Client: The target is a monooxygenase from unclassified Paracoccaceae: MKKHFMCTHAFFDDDAKQAFEDASIGMTDRQIFEMMKGEKAEMLGHWRGNDDFFFCHWYAEDEDAIIDHLDKVGFNTLMNTLPNEMPIYMAHDKITDKTAEDMVKEN

The starting binder is: NEISDEEMEEIKETVEKSGLKSKKPKIYKRLIIAFWFVRQLKKKEKEKPSERRKRQIAEVKAQIKKLLAEL

Predicted complex (target, then binder):
Amino acid sequence: MKKHFMCTHAFFDDDAKQAFEDASIGMTDRQIFEMMKGEKAEMLGHWRGNDDFFFCHWYAEDEDAIIDHLDKVGFNTLMNTLPNEMPIYMAHDKITDKTAEDMVKEN
Amino acid sequence: NEISDEEMEEIKETVEKSGLKSKKPKIYKRLIIAFWFVRQLKKKEKEKPSERRKRQIAEVKAQIKKLLAEL
């Protein structure tokens, strides 16, 4: 059963940050989401500013499935990743009429 | 030679008192993020021990050493 995770990513240094940007240059959001989709883990959201850290929303079987996929695409050589399971997931475009308590009980 | 818990606390204190936030803000920010990562990974290791997580902790501690050497 897949669960929602918020992943915090932090680049090792300026060279790693630049390598990450270079690897994704010219890729559309569609191409990026296709690259970040596997059998056991898929990325559903990506939020990145100009800082040395950024966040991704993952839907995955477990933390290891996320890290395994990041190994496969080569990103673990560029950044540290901390997955945190988020049993409470709410999005304005996915209204469920469930309470936070309902969501905790389901997971 | 992985940074011990005692050494980690000494490093945090030194960084906090050093005025590094003003003098080298980029390195300071990376150190603060790395300290946060170690803290969170250790919490998870206590809850559910894992060889992968132990390696992640060691890797972040190695990054802290590298950042300190750049000072």

Consultant: All structures and binding effects here are computer predictions, not laboratory measurements.

Client: Would you keep the variant with the binder's Lys26 to Phe, or drop it?

Consultant: Drop it; predicted binding suffers. Lys26, on the binder's second helix, forms a salt bridge with the target's Asp14. Phenylalanine has no charge to offer, and the binder loses any reliable placement.

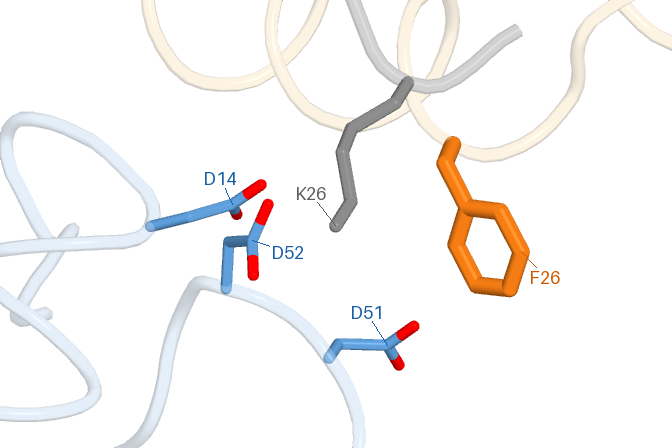
Lys26 to Phe near the target's Asp14, Asp51 and Asp52, with the old side chain gray, the new one orange and target residues blue. In every panel, a dashed line is a polar contact in that particular model; only those that persist from model to model count as bonds in the text.

Client: Would Lys26 to Thr hurt the binder's grip?

Consultant: Yes, it is expected to weaken, and the binding mode becomes uncertain. Threonine is polar, but short and neutral, so it cannot reproduce the salt bridge.

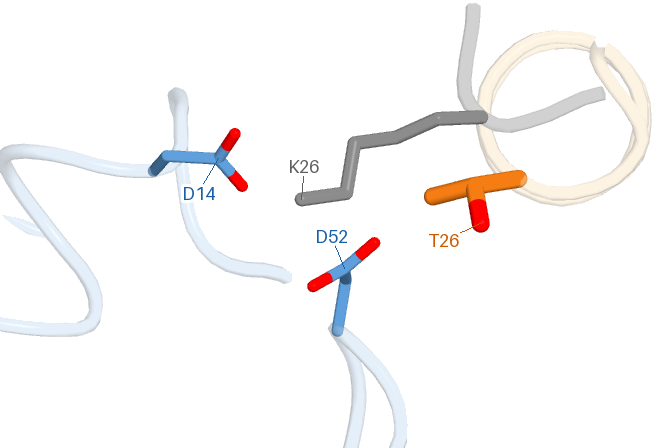
Lys26 to Thr, with the target's Asp14 and Asp52.

Client: Is Lys26 to Leu a gain-of-affinity replacement?

Consultant: No, computed affinity falls, with no clear docking. Leucine mimics lysine's greasy stem without its charged tip, suggesting that the charge is what counts.

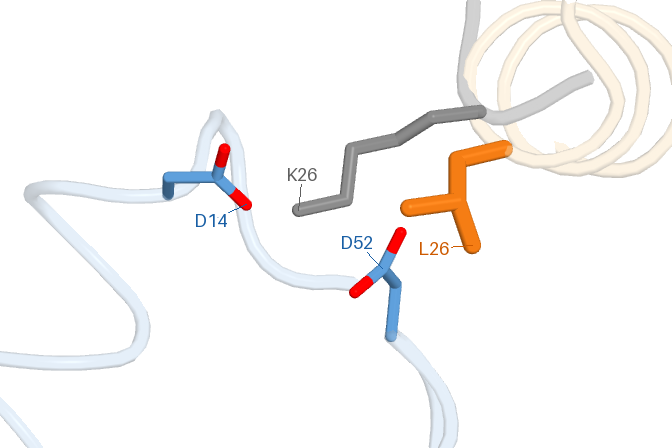
Lys26 to Leu, with the target's Asp14 and Asp52.

Client: Tell me plainly whether Phe37 to Arg helps or harms.

Consultant: It harms predicted binding and leaves the placement in doubt. Phe37, on the second helix, lies against the target's strand residues Thr8, Ala10, Asn80, Thr81 and Leu82. That uncharged patch probably accommodates a charged group poorly.

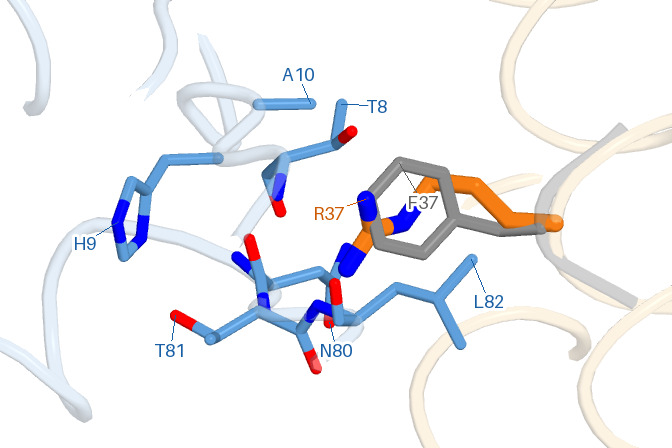
Phe37 to Arg, overlaid on the earlier design's pose, with the target's Thr8 to Ala10 and Asn80 to Leu82.

Client: Weaker or stronger: the binder with Arg30 to Glu?

Consultant: Weaker in the model, with no dependable pose. Arg30, also on the second helix, touches the target's Asp13 and forms salt bridges with Asp14 and Asp52. Glutamate would likely be repelled there.

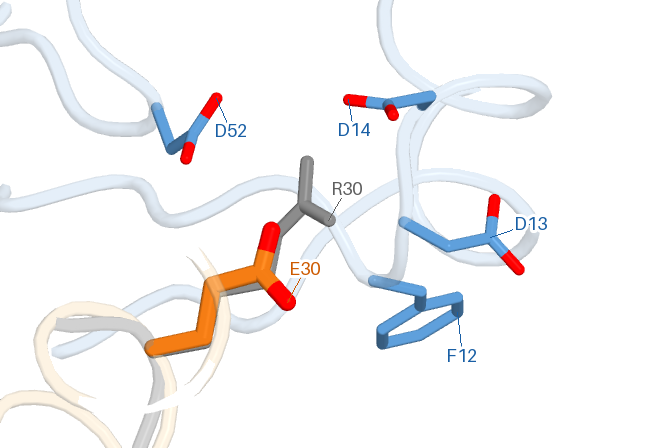
Arg30 to Glu, overlaid on the earlier design's pose, with the target's Phe12, Asp13, Asp14 and Asp52.

Client: What's the effect of Lys44 to Leu?

Consultant: Negative, as predicted, and the docking turns uncertain. Lys44, late in the second helix, pairs with the target's Glu63, touches Leu82, and hydrogen-bonds to Asn84 and the Pro83 backbone. Losing all polar bonding here may be the cost.

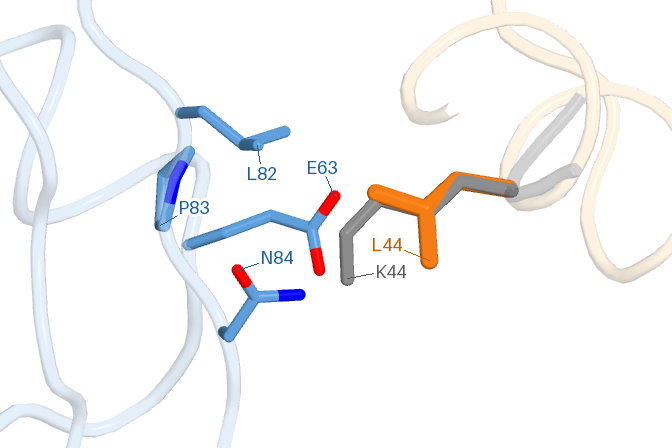
Lys44 to Leu, with the target's Glu63, Leu82, Pro83 and Asn84.

Client: Keep or drop Phe37 to Gln?

Consultant: Drop it; modelled binding suffers and no convincing pose emerges. A flexible amide presumably cannot cover the target's strands as the flat ring does.

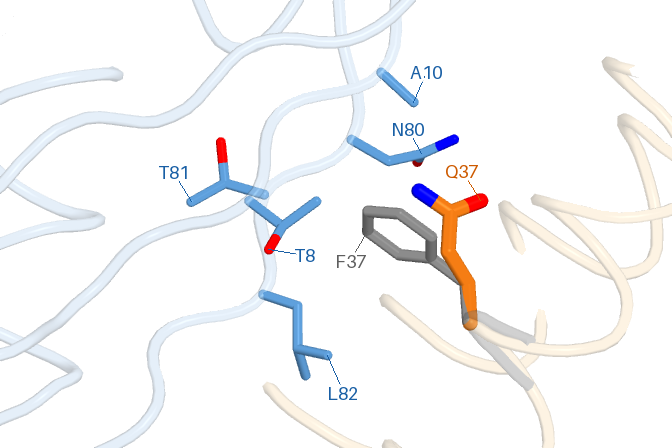
Phe37 to Gln, overlaid on the earlier design's pose, with the target's Thr8, Ala10 and Asn80 to Leu82.

Client: Would Glu59 to Pro hurt the grip?

Consultant: No, predicted binding holds about steady, so the starting design remains the incumbent. Glu59, on the third helix, only grazes the target's Phe12, Asn76 and Asn80. Proline rests against Phe12, and hydrogen bonds gained and lost elsewhere may balance out.

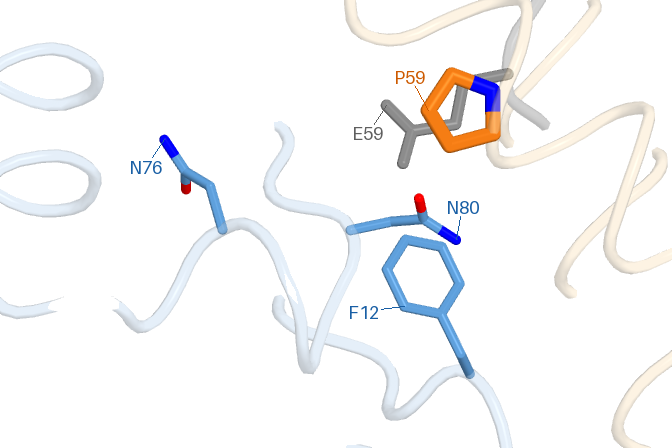
Glu59 to Pro, with the target's Phe12, Asn76 and Asn80.

Client: Does Phe37 to Tyr gain affinity?

Consultant: No, computed affinity drops and the placement is unreliable. Tyrosine adds only a hydroxyl, so the patch around the target's Ala10 and Leu82 may lack room or a partner for it.

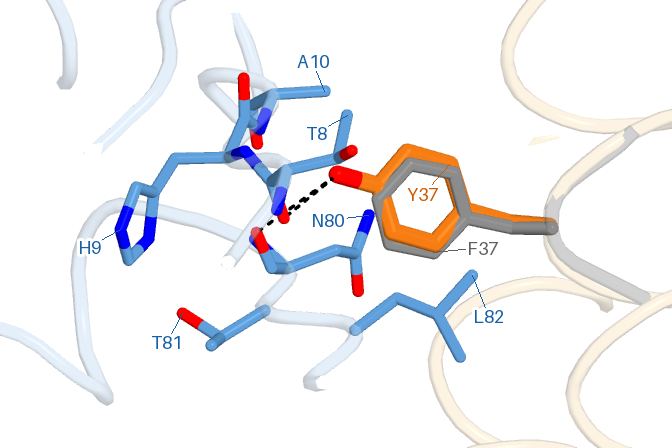
Phe37 to Tyr, with the target's Thr8 to Ala10 and Asn80 to Leu82.

Client: Does Glu59 to Lys help or harm?

Consultant: It helps predicted binding, making this variant the incumbent. Where glutamate made glancing contact, lysine lies against the target's Phe12 and hydrogen-bonds to the Asn76 backbone. Positive charge may also suit this acidic target, though the binder's Ile33 and Gln56 lose contacts.

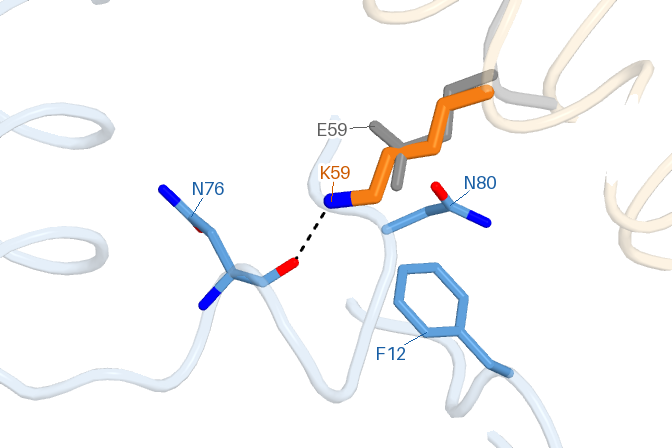
Glu59 to Lys, with the target's Phe12, Asn76 and Asn80.

Client: Weaker or stronger with Ser18 to Asn, Lys59 to Gln and Gln63 to Asn together?

Consultant: Weaker, by prediction, so Lys59 stays. Position 18, on the first helix, makes no steady target contact either way. On the third helix, positions 59 and 63 still touch the target's Phe12 but lose their hydrogen bonds to Asn76 and Asn80, respectively. No single replacement can be blamed.

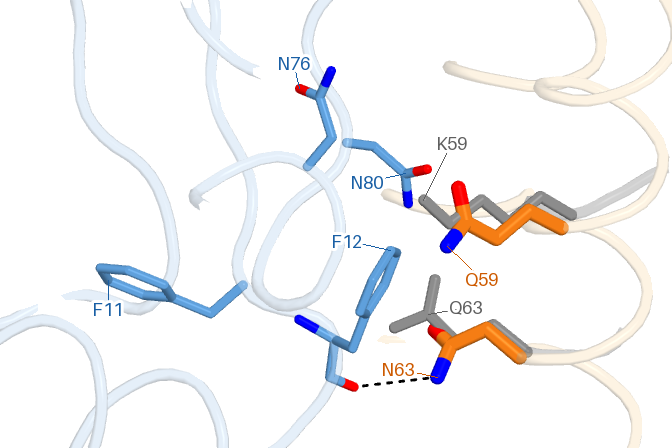
Lys59 to Gln and Gln63 to Asn, with the target's Phe11, Phe12, Asn76 and Asn80.

Client: What does Arg30 to Gly do?

Consultant: Negative, strongly so in the model, with no settled pose. Glycine removes the salt bridges to the target's Asp14 and Asp52 and may loosen the helix.

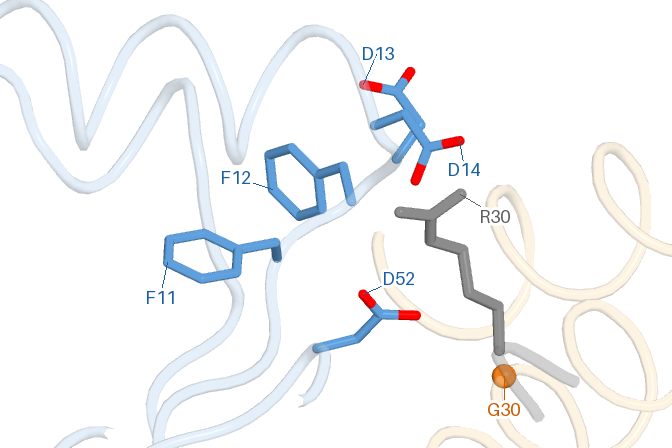
Arg30 to Gly, with the target's Phe11 to Asp14 and Asp52.

Client: Would you keep Arg30 to Ile?

Consultant: Drop it; predicted binding suffers badly and the docking is doubtful. Isoleucine supplies bulk without charge, so the target's aspartates appear to need a positive partner.

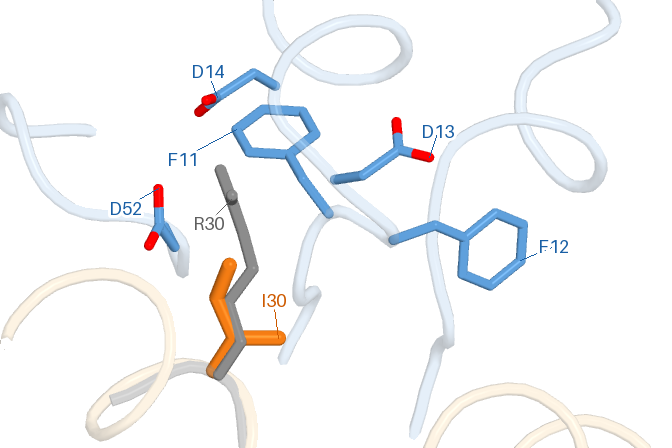
Arg30 to Ile, overlaid on the earlier design's pose, with the target's Phe11 to Asp14 and Asp52.

Client: Would Leu41 to Phe hurt the grip?

Consultant: No, it is predicted to improve it greatly, and this becomes the incumbent. Leu41, a helical turn beyond Phe37, touches the target's Leu82. Phenylalanine reaches Thr81 too, probably covering more of that strand, although the binder's Val60 slips off Asn80.

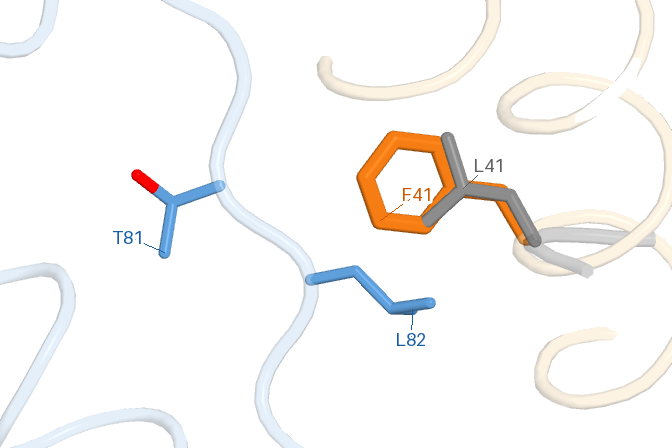
Leu41 to Phe, with the target's Thr81 and Leu82.

Client: Do Lys26 to His, Phe37 to Leu and Val60 to Leu together gain affinity?

Consultant: No, computed affinity falls sharply, with no trustworthy pose. Mostly neutral histidine replaces the partner of the target's Asp14, and leucine replaces the ring on the strands. Val60, on the third helix, only brushes Asn80 in the incumbent. The first two are plausible causes, but their shares cannot be separated.

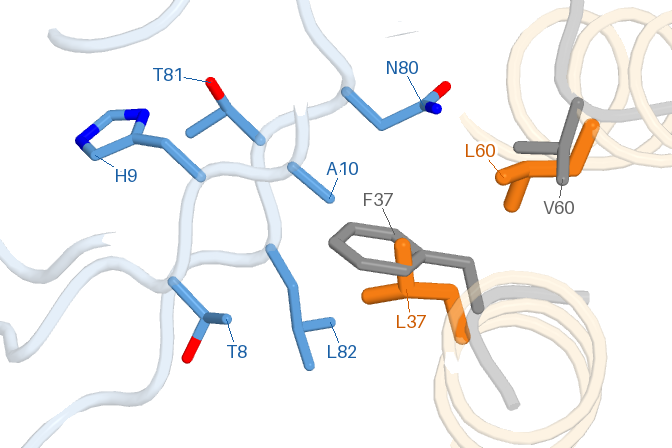
Phe37 to Leu and Val60 to Leu, with the target's Thr8 to Ala10 and Asn80 to Leu82.

Client: Plainly, do Ala34 to Leu, Lys44 to Gln and Glu70 to Gln together help or harm?

Consultant: They help predicted binding, and all enter the incumbent. Leu34, on the second helix, gains a light touch on the target's Asn80, while position 70, near the binder's end, stays out of steady contact. Gln44 keeps only lysine's hydrogen bond to the Pro83 backbone, which leucine cannot make, so the charge there seems dispensable. The binder's Ile33 also regains the target's Phe53. Credit belongs to the set.

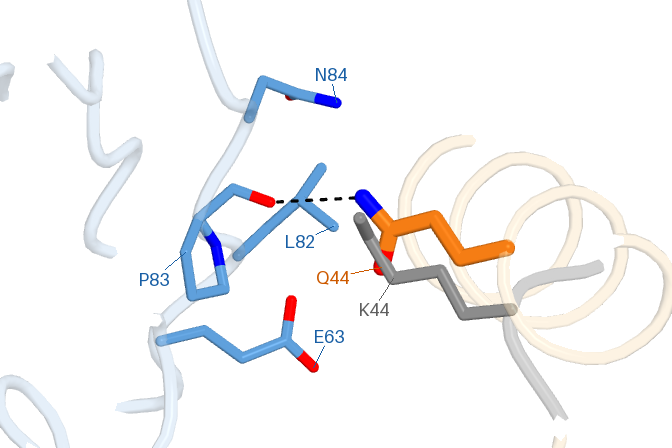
Lys44 to Gln, with the target's Glu63, Leu82, Pro83 and Asn84.

Client: Weaker or stronger with Gln40 to Glu?

Consultant: Stronger in the model, so it is carried forward. Both side chains lie against the target's Leu82 from the second helix, and the binder's Arg30 settles against Asp52. These contacts don't clearly explain the gain.

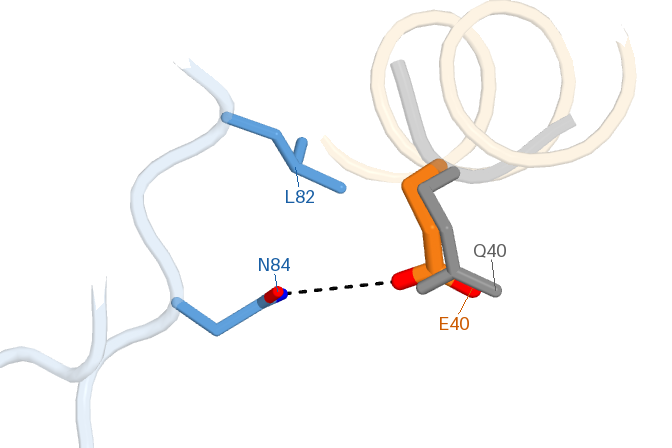
Gln40 to Glu, with the target's Leu82 and Asn84.

Client: And the effect of Gln63 to Asp?

Consultant: Neutral, roughly, by prediction; the incumbent stays. The shorter aspartate keeps the hydrogen bond to the target's Asn80 but leaves Phe12. The binder's Val60 moves onto Asn80, perhaps compensating.

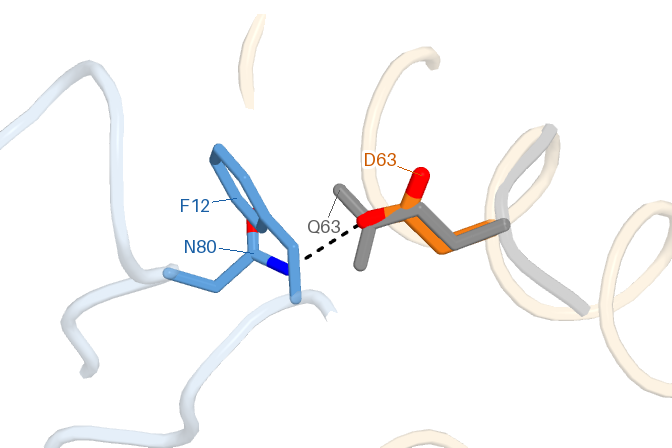
Gln63 to Asp, with the target's Phe12 and Asn80.

Client: Keep or drop Arg53 to Asn?

Consultant: Drop it; predicted binding suffers greatly. Arg53, on the third helix, forms a salt bridge with the target's Glu63. Short, neutral asparagine makes no steady contact, and the neighbouring Arg52 loses its hydrogen bond to the target's Asp64 backbone. With Lys44 gone, the Glu63 bridge may matter all the more.

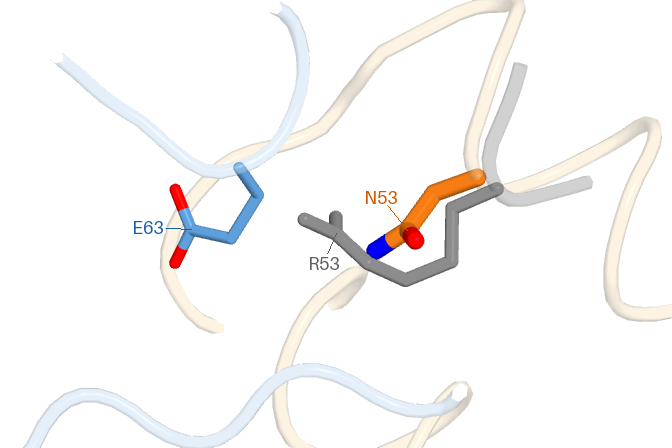
Arg53 to Asn, with the target's Glu63.

Client: Which design comes out best overall?

Consultant: The one carrying Ala34 to Leu, Gln40 to Glu, Leu41 to Phe, Lys44 to Gln, Glu59 to Lys and Glu70 to Gln. It has a confidently modelled interface and is predicted to bind far better than the start: NEISDEEMEEIKETVEKSGLKSKKPKIYKRLIILFWFVREFKKQEKEKPSERRKRQIAKVKAQIKKLLAQL

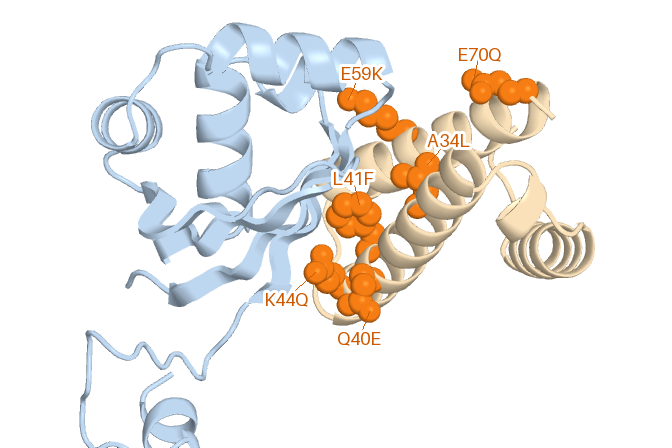
The whole final complex, with the target pale blue, the binder pale orange and side chains that differ from the start as orange spheres.

Client: What does this target want from a binder?

Consultant: The predictions favor a hydrophobic centre flanked by positive charges. In the centre, the binder's Phe37 and Phe41 cover the target's strands around Leu82, joined by Trp36 and Glu40, while Ile33 meets Phe53. On one flank, the binder's Lys26, Lys29 and Arg30 pair with the acidic loop and helix residues Asp14, Asp51 and Asp52. On the other, Arg52 and Arg53 pair with the target's helical Glu63, Asp64 and Asp68. Lys29, Ile33, Trp36 and Arg52 are never varied, so their roles rest on modelled contacts alone.

The predictions also favor a hydrogen-bond donor at binder position 44, facing the target's Pro83 backbone, and lysine at 59, against Phe12, though its bond to Asn76 does not persist in the final design. Position 63 tolerates glutamine or aspartate. They argue against losing the positive charge at 26, 30 or 53, putting leucine at 44, or replacing Phe37, even with tyrosine.